The target is an RNA-binding protein from an unclassified Candidatus Bathyarchaeota, possibly just one domain of it: MAELRESLGLDLEEFFGTKPRIELLETRDCEVFLSNGKAVLLRMDDNIVPTLLFDEYLPLLPRVVVDMGAIPHICNGADVMAPGILRVEGEFSKDDLVLVVDERHGRPLAVGRALTDSETVKSAKHGRVVKNLHYVGDKIWKTLKKI

The starting binder is an antibody Fv: VH: DVQLQESGPSLVKPSQTLSLTCSVTGDSKRILGWSWIRKFPGNRLEYMGYVSRANVIFYNPSLKSRISITRDTSKNQYYLDLNSVTTEDTATYYCANFFLSYWGQGTLVTVSA VL: DIVLTQSPATLSVTPGNSVSLSCRASQSVENKLHWYQQKSHESPRLLIKYASSLESGIPSRFSGSGSGTDFTLSINSVETEDFGMYFCQQSEYTNPTFGGGTKLEIK

The two are predicted to dock like this:
């Protein structure tokens, strides 16, 4: 609990209501934190990452909007490259969590970690700018859908 | 603990901009986003919009061209600007956290010539 | 936008009796329906999160139920301090919306 507050700035009581039941599920690849049976957070090595199912938290994250051509690559685990970005919404620094969304509907595709700040991303013409940590259709996603 | 307090003018003339401040005291790092809500005469509540700690913004489409929500992190203050007000903007205005679990006391703003 | 319809608009009750307040959504909001109380000259007070989770410090005579489109706030043995306005609010969609409210008044 204290680790989550420190890592993400989260007050879990605010997200999950009074007396949330927090469970830890260990999988082959990561630890999954469940709140009242819902997978909300992942521990990957030294990273605490929200799941794509944590829809109460995701709206608070800064966003990188990618073009439709980037979607198949992101949903196959590719990092986000500067040419695939249409715009940035919100502000972030290097190593911040960001939400990768599609251009058509703003639908979440992946949770990533910024490799540089938001101002640099806005002007970048080339290179890798967001590390893909967790995406729709990955092994973790498939495991979370069965829980 | 976290406390939210609205401040600003109680009377605004039509066509002017309504400007309010939300001041946050206490453990402000628990607040991940800030919302503005208003209550019209007749007890109708309207969500106006939010700004997150990461400057992600949402505005109610009914207000889209008239509303601005901004923040000054150095002062722990959050601002609402509503342009081109009419008498129909008369309401009690509240600031709150994103999850609407912490509310300010509210401030009545009357729009009248 | 999702319309939340609360009924009845006014509910008169003698203290000690139990009541139920209805909130109906125009589309499914799953369990992301929350209940607030607002007394005269006060700010809204969160009672119930996520249809049925009682907020800390709220008396156990309050309870919530429902999912999808139909939700109920129940007050078992109404006390005089319970009179006031009650609002439902949904957070499933980008634009949060509130119901029109139910006024609970003394009979």
């Amino acid at each position: 609990m204290a680790e989550l507050r420190e890592s993400l700035g989260l007050d879990l009581e605010e997200f999950f209501g009074t007396k949330p039941r927090i469970e830890l599920l260990e999988t082959r690849d990561c630890e999954v934190f469940l709140s009242n049976g819902k997978a909300v957070l992942l521990r990957m090595d030294d990273n605490i990452v929200p799941t794509l199912l944590f829809d109460e938290y995701l709206p608070l994250l800064p966003r990188v909007v990618v073009d439709m051509g980037a979607i198949p690559h992101i949903c196959n685990g590719a990092d986000v490259m500067a040419p695939g970005i249409l715009r940035v919404e919100g502000e972030f620094s290097k190593d911040d969590l960001v939400l990768v969304v599609d251009e058509r509907h703003g639908r979440p595709l992946a949770v990533g970690r910024a490799l540089t700040d938001s101002e640099t991303v806005k002007s970048a013409k080339h290179g890798r700018v967001v590390k893909n940590l967790h995406y729709v259709g990955d092994k973790i996603w498939k495991t979370l859908k069965k829980i | 603990d976290v406390q939210l307090q609205e401040s600003g003018p109680s009377l605004v003339k039509p066509s002017q901009t309504l400007s309010l401040t939300c001041s946050v005291t206490g453990d402000s790092k628990r607040i991940l986003g800030w919302s503005w809500i208003r209550k019209f005469p007749g007890n109708r509540l309207e969500y106006m919009g939010y700004v997150s700690r990461a400057n992600v913004i949402f505005y109610n489409p009914s207000l889209k061209s008239r509303i601005s929500i901004t923040r000054d992190t150095s002062k722990n203050q959050y601002y609402l600007d509503l342009n081109s007000v009419t008498t129909e903007d008369t309401a009690t205005y509240y600031c709150a956290n994103f999850f609407l679990s912490y509310w300010g006391q509210g401030t009545l703003v009357t729009v009248s010539a | 936008d999702i319309v939340l319809t609360q009924s009845p608009a006014t509910l008169s009750v003698t203290p000690g009796n139990s009541v139920s307040l209805s909130c109906r959504a125009s589309q499914s909001v799953e369990n992301k329906l929350h209940w607030y109380q607002q007394k005269s000259h006060e700010s809204p007070r969160l009672l119930i999160k996520y249809a049925s989770s009682l907020e800390s410090g709220i008396p156990s005579r309050f309870s919530g139920s429902g999912s999808g489109t139909d939700f109920t706030l129940s007050i078992n043995s109404v006390e005089t301090e319970d009179f006031g306005m009650y609002f439902c609010q949904q957070s499933e969609y980008t634009n949060p919306t509130f119901g029109g409210g139910t006024k609970l008044e003394i009979k």

Binder residues are marked HC (heavy chain) or LC (light chain), and unmarked residues belong to the target. Numbering is sequential along each chain. Every structure and outcome here is computed, and none is measured in an assay.

The site is a hydrophobic patch of F15, P59, L60 and P62, bordered by the acidic D11, E13, E14, D55, E56 and E91. The heavy chain loops cover the patch, while the light chain lies along E13 to T18 and near D55 and E56. Each step mutates the baseline, the best design so far, and is compared with it.

## Step 1: HC 54 and LC 56

We begin with A to F at HC position 54 and S to G at LC position 56. Predicted affinity is about the same, so the baseline stays.

HC A54, in CDR-H2, rests on P62 and makes a backbone-to-backbone hydrogen bond with E91. Phenylalanine keeps both and also reaches L61, while HC L32 picks up G9. LC 56 is peripheral with either side chain. The extra packing brings no net gain here.

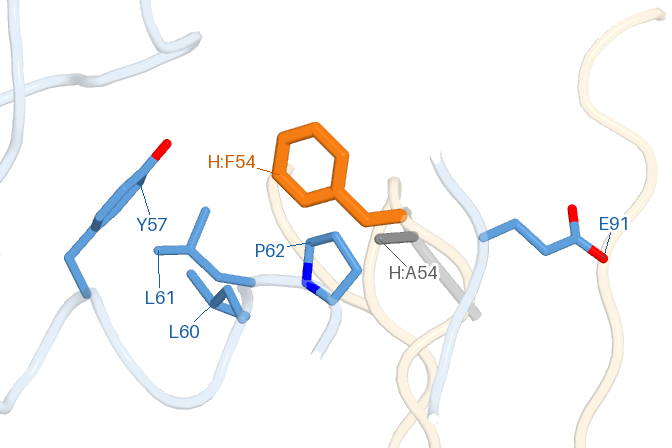
HC A54F beside target L61, P62 and E91, with the old side chain gray, the new one orange and target residues blue. Each close-up shows one of several predicted models, with close polar atoms joined by dashes; the text follows the consensus of the predictions, so the two can differ.

## Step 2: HC 98 and LC 54

F to L at HC position 98, with L to Y at LC position 54, is predicted to be very harmful.

HC F98, in CDR-H3, lies against P59 and L60, and LC L54 bonds to T18 through its backbone. The variant cannot be placed reliably on the target. Leucine may cover the patch less well than a flat ring, though either mutation could be responsible.

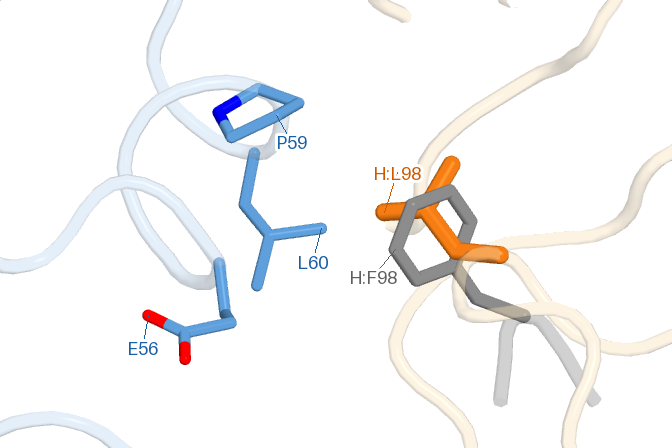
HC F98L with target E56, P59 and L60.

## Step 3: HC 32, 50, 98 and 102

The HC takes L to I at position 32, Y to S at 50, F to R at 98 and Y to F at 102. Computed binding goes down sharply.

In the baseline, HC L32 touches F15 and L60, HC Y50 bonds to the P59 backbone, and HC F98 covers P59 and L60. HC Y102 only grazes E14. No dependable binding mode emerges, plausibly because so much around the hydrophobic patch changes at once.

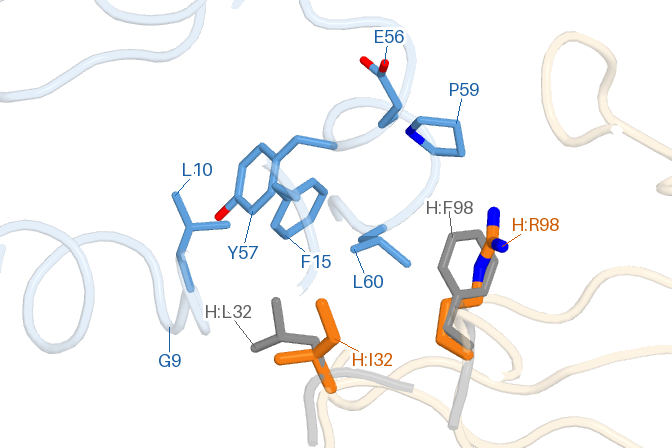
HC L32I and F98R near target F15, P59 and L60.

## Step 4: HC 30, 32, 50 and 99

Next come R to N at HC position 30, L to F at 32, Y to H at 50 and F to I at 99. The calculation disfavors the set.

HC F32 spreads across more of the target, adding G9, L10 and Y57, and LC Y50 gains a hydrogen bond to E56. But HC N30 gives up arginine's salt bridge to D11, HC H50 loses the bond to P59, and HC I99 no longer reaches L60. These losses seem to outweigh the gains.

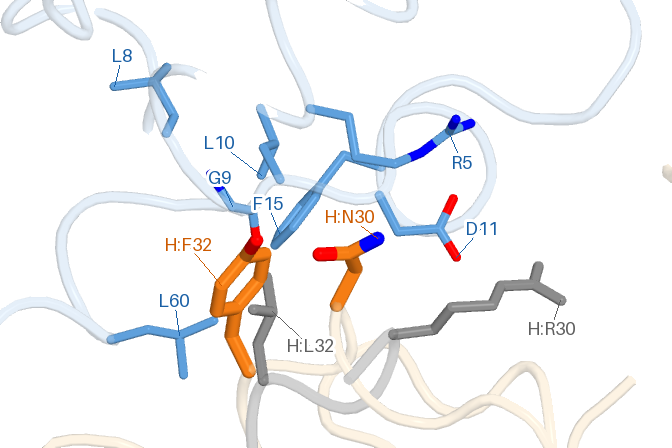
HC L32F and R30N among target R5, G9, L10, D11, F15 and L60.

## Step 5: HC 98

A single mutation, F to Y at HC position 98, is predicted to boost binding and gives a new baseline.

Tyrosine keeps the ring on L60, although the contact with P59 drops away. Its hydroxyl may suit the boundary between the hydrophobic patch and its acidic rim, but the contacts alone do not explain the gain.

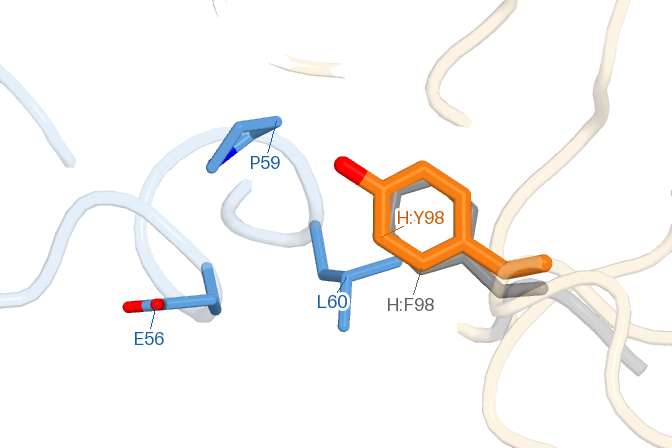
HC F98Y beside target E56, P59 and L60.

## Step 6: HC 30 and 98

With R to L at HC position 30 and Y to F at HC position 98, predicted affinity is much lower.

HC R30, in CDR-H1, forms salt bridges with both D11 and E13 in the current baseline. Leucine makes neither and merely brushes R5. HC F98 still meets L60, but HC S52 loses its bond to the L60 backbone. Undoing step 5 probably explains part of the drop, and removing the positive charge the rest.

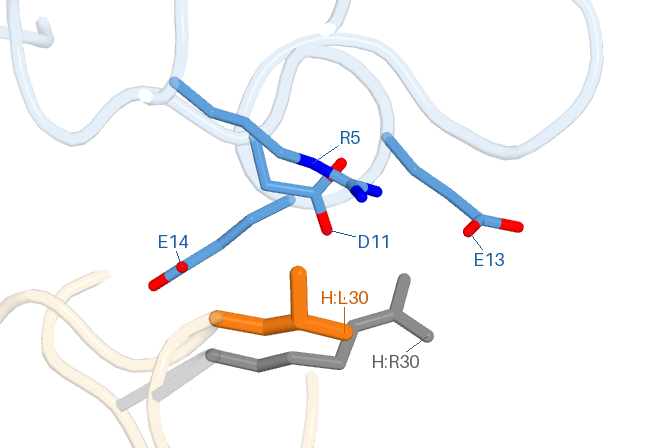
HC R30L with target R5, D11, E13 and E14.

## Step 7: HC 50 and 102

Y to H at HC position 50 and Y to F at HC position 102 are together predicted to diminish binding.

As in step 4, histidine loses the bond to the P59 backbone, perhaps because it is too short. HC F102 loses contact with E14, and the salt bridge from HC R30 to D11 disappears. New light chain contacts with F15 and G17 apparently fail to compensate.

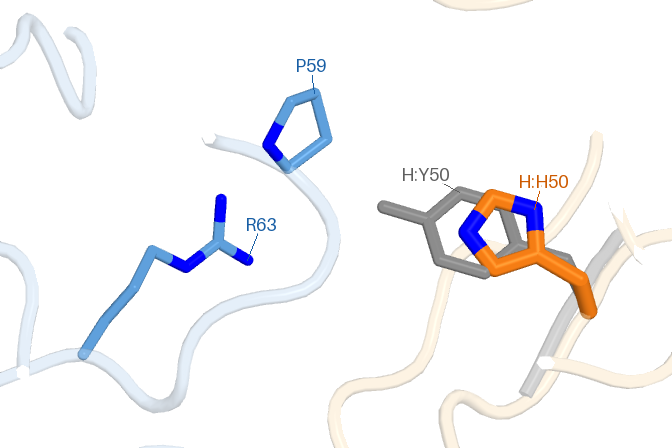
HC Y50H near target P59 and R63.

## Step 8: HC 52 and 98

Here the mutations are S to G at HC position 52 and Y to W at HC position 98. The calculation strongly disfavors the pair.

Both original residues touch L60, and HC S52 also bonds to its backbone. The modelled complex becomes too uncertain to read. Glycine has no hydroxyl to offer, and tryptophan may be too bulky, but their effects cannot be separated.

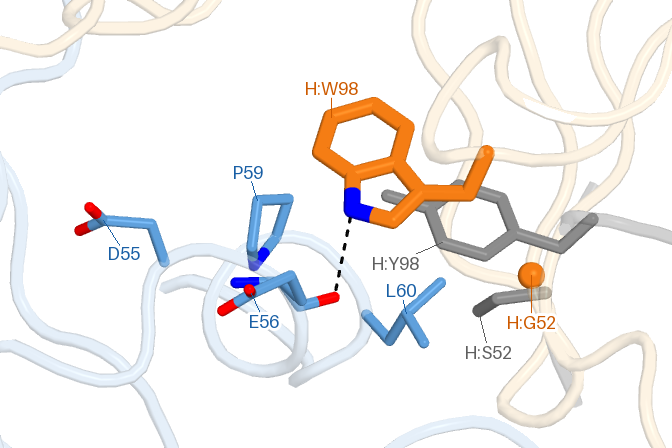
HC Y98W and S52G around target E56, P59 and L60.

## Step 9: HC 56 and LC 50

Computed binding goes down with V to A at HC position 56 and Y to H at LC position 50.

HC V56 sits on P62, whereas alanine touches L60 and L61 as well, and neighboring HC I57 gains a backbone bond to R63. LC H50 trades tyrosine's hydrogen bond and packing with E56 for contacts with F15. Losing E56 may matter, but the contacts give no clear reason for the decline.

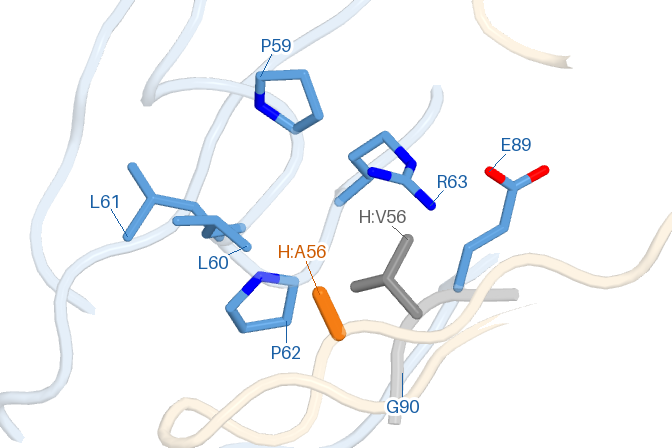
HC V56A beside target L60, L61, P62 and R63.

## Step 10: HC 98

On its own, Y to R at HC position 98 is predicted to be severely harmful.

Tyrosine lies on L60, while the arginine variant has no trustworthy docked position. Despite the nearby acids, a flexible, charged side chain seems a poor replacement for a ring on this hydrophobic spot. This mutation is enough to produce the large drop.

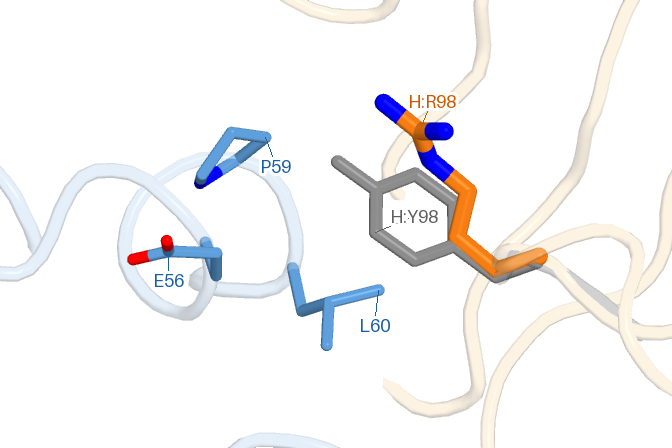
HC Y98R overlaid on the baseline's pose, with target E56, P59 and L60.

## Step 11: HC 30 and LC 32

R to E at HC position 30 is paired with K to N at LC position 32. Predicted affinity falls steeply.

The old residues form salt bridges, HC R30 with D11 and E13, and LC K32 with D55. The variant's placement is unresolved. A likely reason is that both positive charges are gone and a glutamate now faces the target's acids.

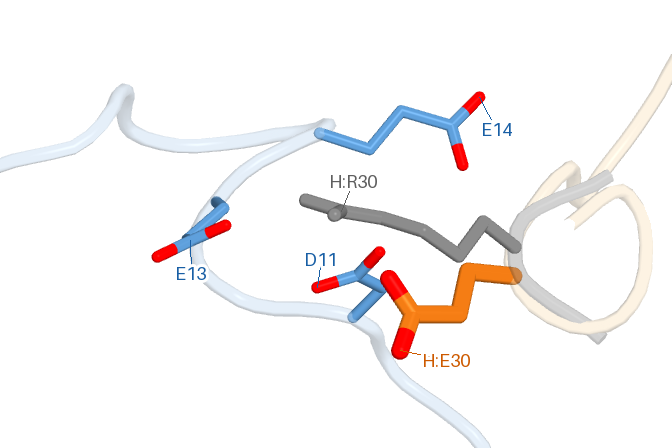
HC R30E with target D11, E13 and E14.

## Step 12: HC 30, 97, 99 and LC 53

This step makes R to K at HC position 30, N to H at HC 97, F to L at HC 99 and S to D at LC 53. Predicted affinity is higher, and all four enter the baseline.

HC K30 keeps the salt bridge to D11 and leans against it, but drops E13. HC H97 just reaches E14, where the baseline's asparagine has no stable contact. HC L99 stays on F15 and adds E56. LC 53 makes no lasting contact before or after. No single mutation can take the credit, though lysine notably preserves the charge at HC 30.

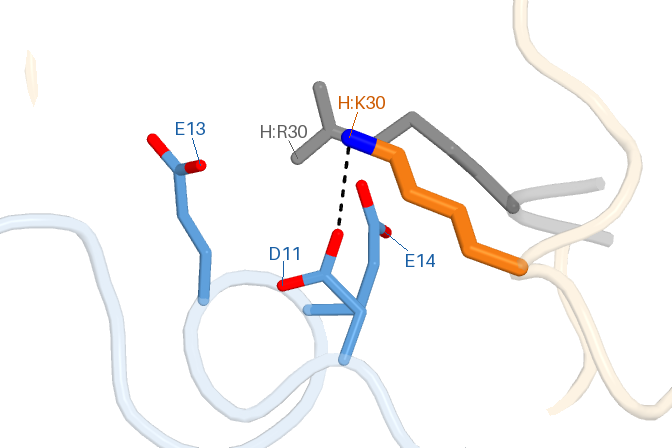
HC R30K beside target D11, E13 and E14.

## Step 13: HC 52 and 98

Combining S to V at HC position 52 with Y to K at HC position 98 is predicted to diminish binding greatly.

In this baseline HC Y98 both rests on L60 and hydrogen bonds to the E56 backbone, while HC S52 bonds to the L60 backbone. No reliable complex is found for the variant. Valine lacks serine's hydroxyl, and lysine probably shares arginine's problem from step 10.

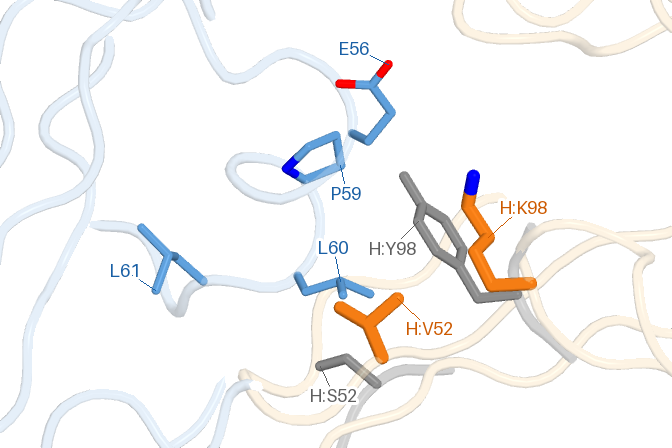
HC Y98K and S52V overlaid on the baseline's pose, with target E56, P59, L60 and L61.

## Step 14: HC 56, 98 and LC 32, 50

The mutations are V to M at HC position 56, Y to D at HC 98, K to Y at LC 32 and Y to F at LC 50. Computed binding goes far down.

The old residues hold P62, L60, D55 and E56, and the new contacts are too uncertain to describe. Aspartate near L60 and E56 is a natural suspect, but the light chain also gives up the charge and hydroxyl that engage D55 and E56.

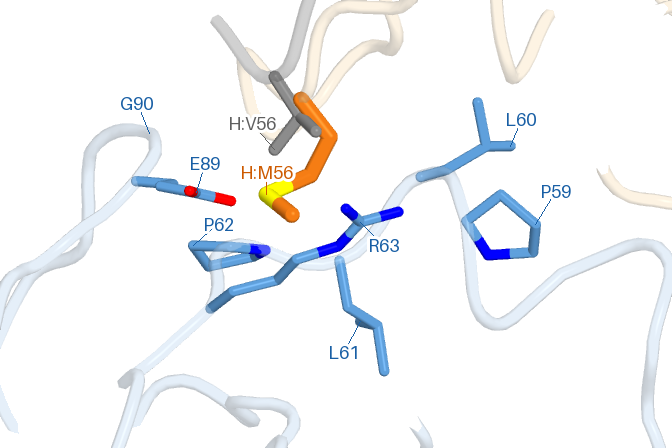
HC V56M overlaid on the baseline's pose, with target L60, L61, P62 and R63.

## Step 15: HC 54 and LC 55

A to F at HC position 54 returns, now with E to Q at LC position 55. The pair is predicted to be helpful and becomes the baseline.

HC F54 again adds L61 while keeping P62 and the backbone bond to E91. LC Q55 lightly touches E13 and T18, where glutamate has no stable contact. Elsewhere, HC K30 meets R5, HC V56 reaches L60 and HC S101 bonds to E14, while HC L99 lets go of E56 and LC Y50 loses its bond to it. Since HC F54 brings no net gain in step 1, removing a negative charge near E13 may contribute, as may the changed background.

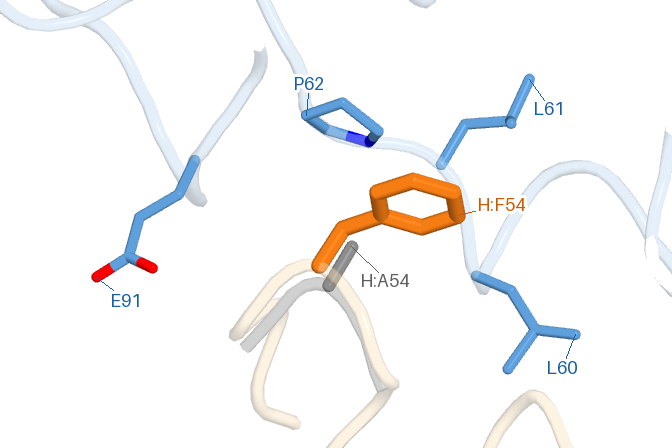
HC A54F beside target L60, L61, P62 and E91.

## What the target wants

The best design combines steps 5, 12 and 15, and its predicted affinity is far higher than the start's: VH: DVQLQESGPSLVKPSQTLSLTCSVTGDSKKILGWSWIRKFPGNRLEYMGYVSRFNVIFYNPSLKSRISITRDTSKNQYYLDLNSVTTEDTATYYCAHYLLSYWGQGTLVTVSA VL: DIVLTQSPATLSVTPGNSVSLSCRASQSVENKLHWYQQKSHESPRLLIKYASDLQSGIPSRFSGSGSGTDFTLSINSVETEDFGMYFCQQSEYTNPTFGGGTKLEIK

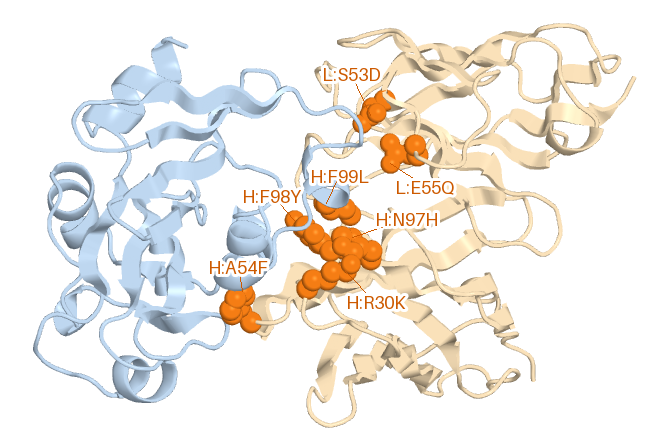
The final complex, with the target pale blue, the binder pale orange and side chains that differ from the start as orange spheres.

The predictions favor a hydrophobic center, with HC L32, Y98 and V56 on L60, HC L99 on F15, and HC F54 on L61 and P62. Single mutations give the firmest lesson: at HC 98, tyrosine is favored over phenylalanine and strongly over arginine.

The remaining preferences are inferred from combined mutations and the modelled contacts. They favor hydroxyls at HC Y50 and S52 for the backbone of P59 and L60, and positive charges at HC 30 and LC 32 for D11, D55 and E56. In the final model, HC N55 and R71 hold E91, while LC K49, Y50, D53 and L54 line the stretch from E14 to T18.

The calculations argue against putting a charge at HC 98, removing the positive charge at HC 30, or stripping the hydroxyls from HC 50 and 52. What they favor is a covered hydrophobic patch, with hydrogen bonds to its exposed backbone and positive charges kept at the acidic rim.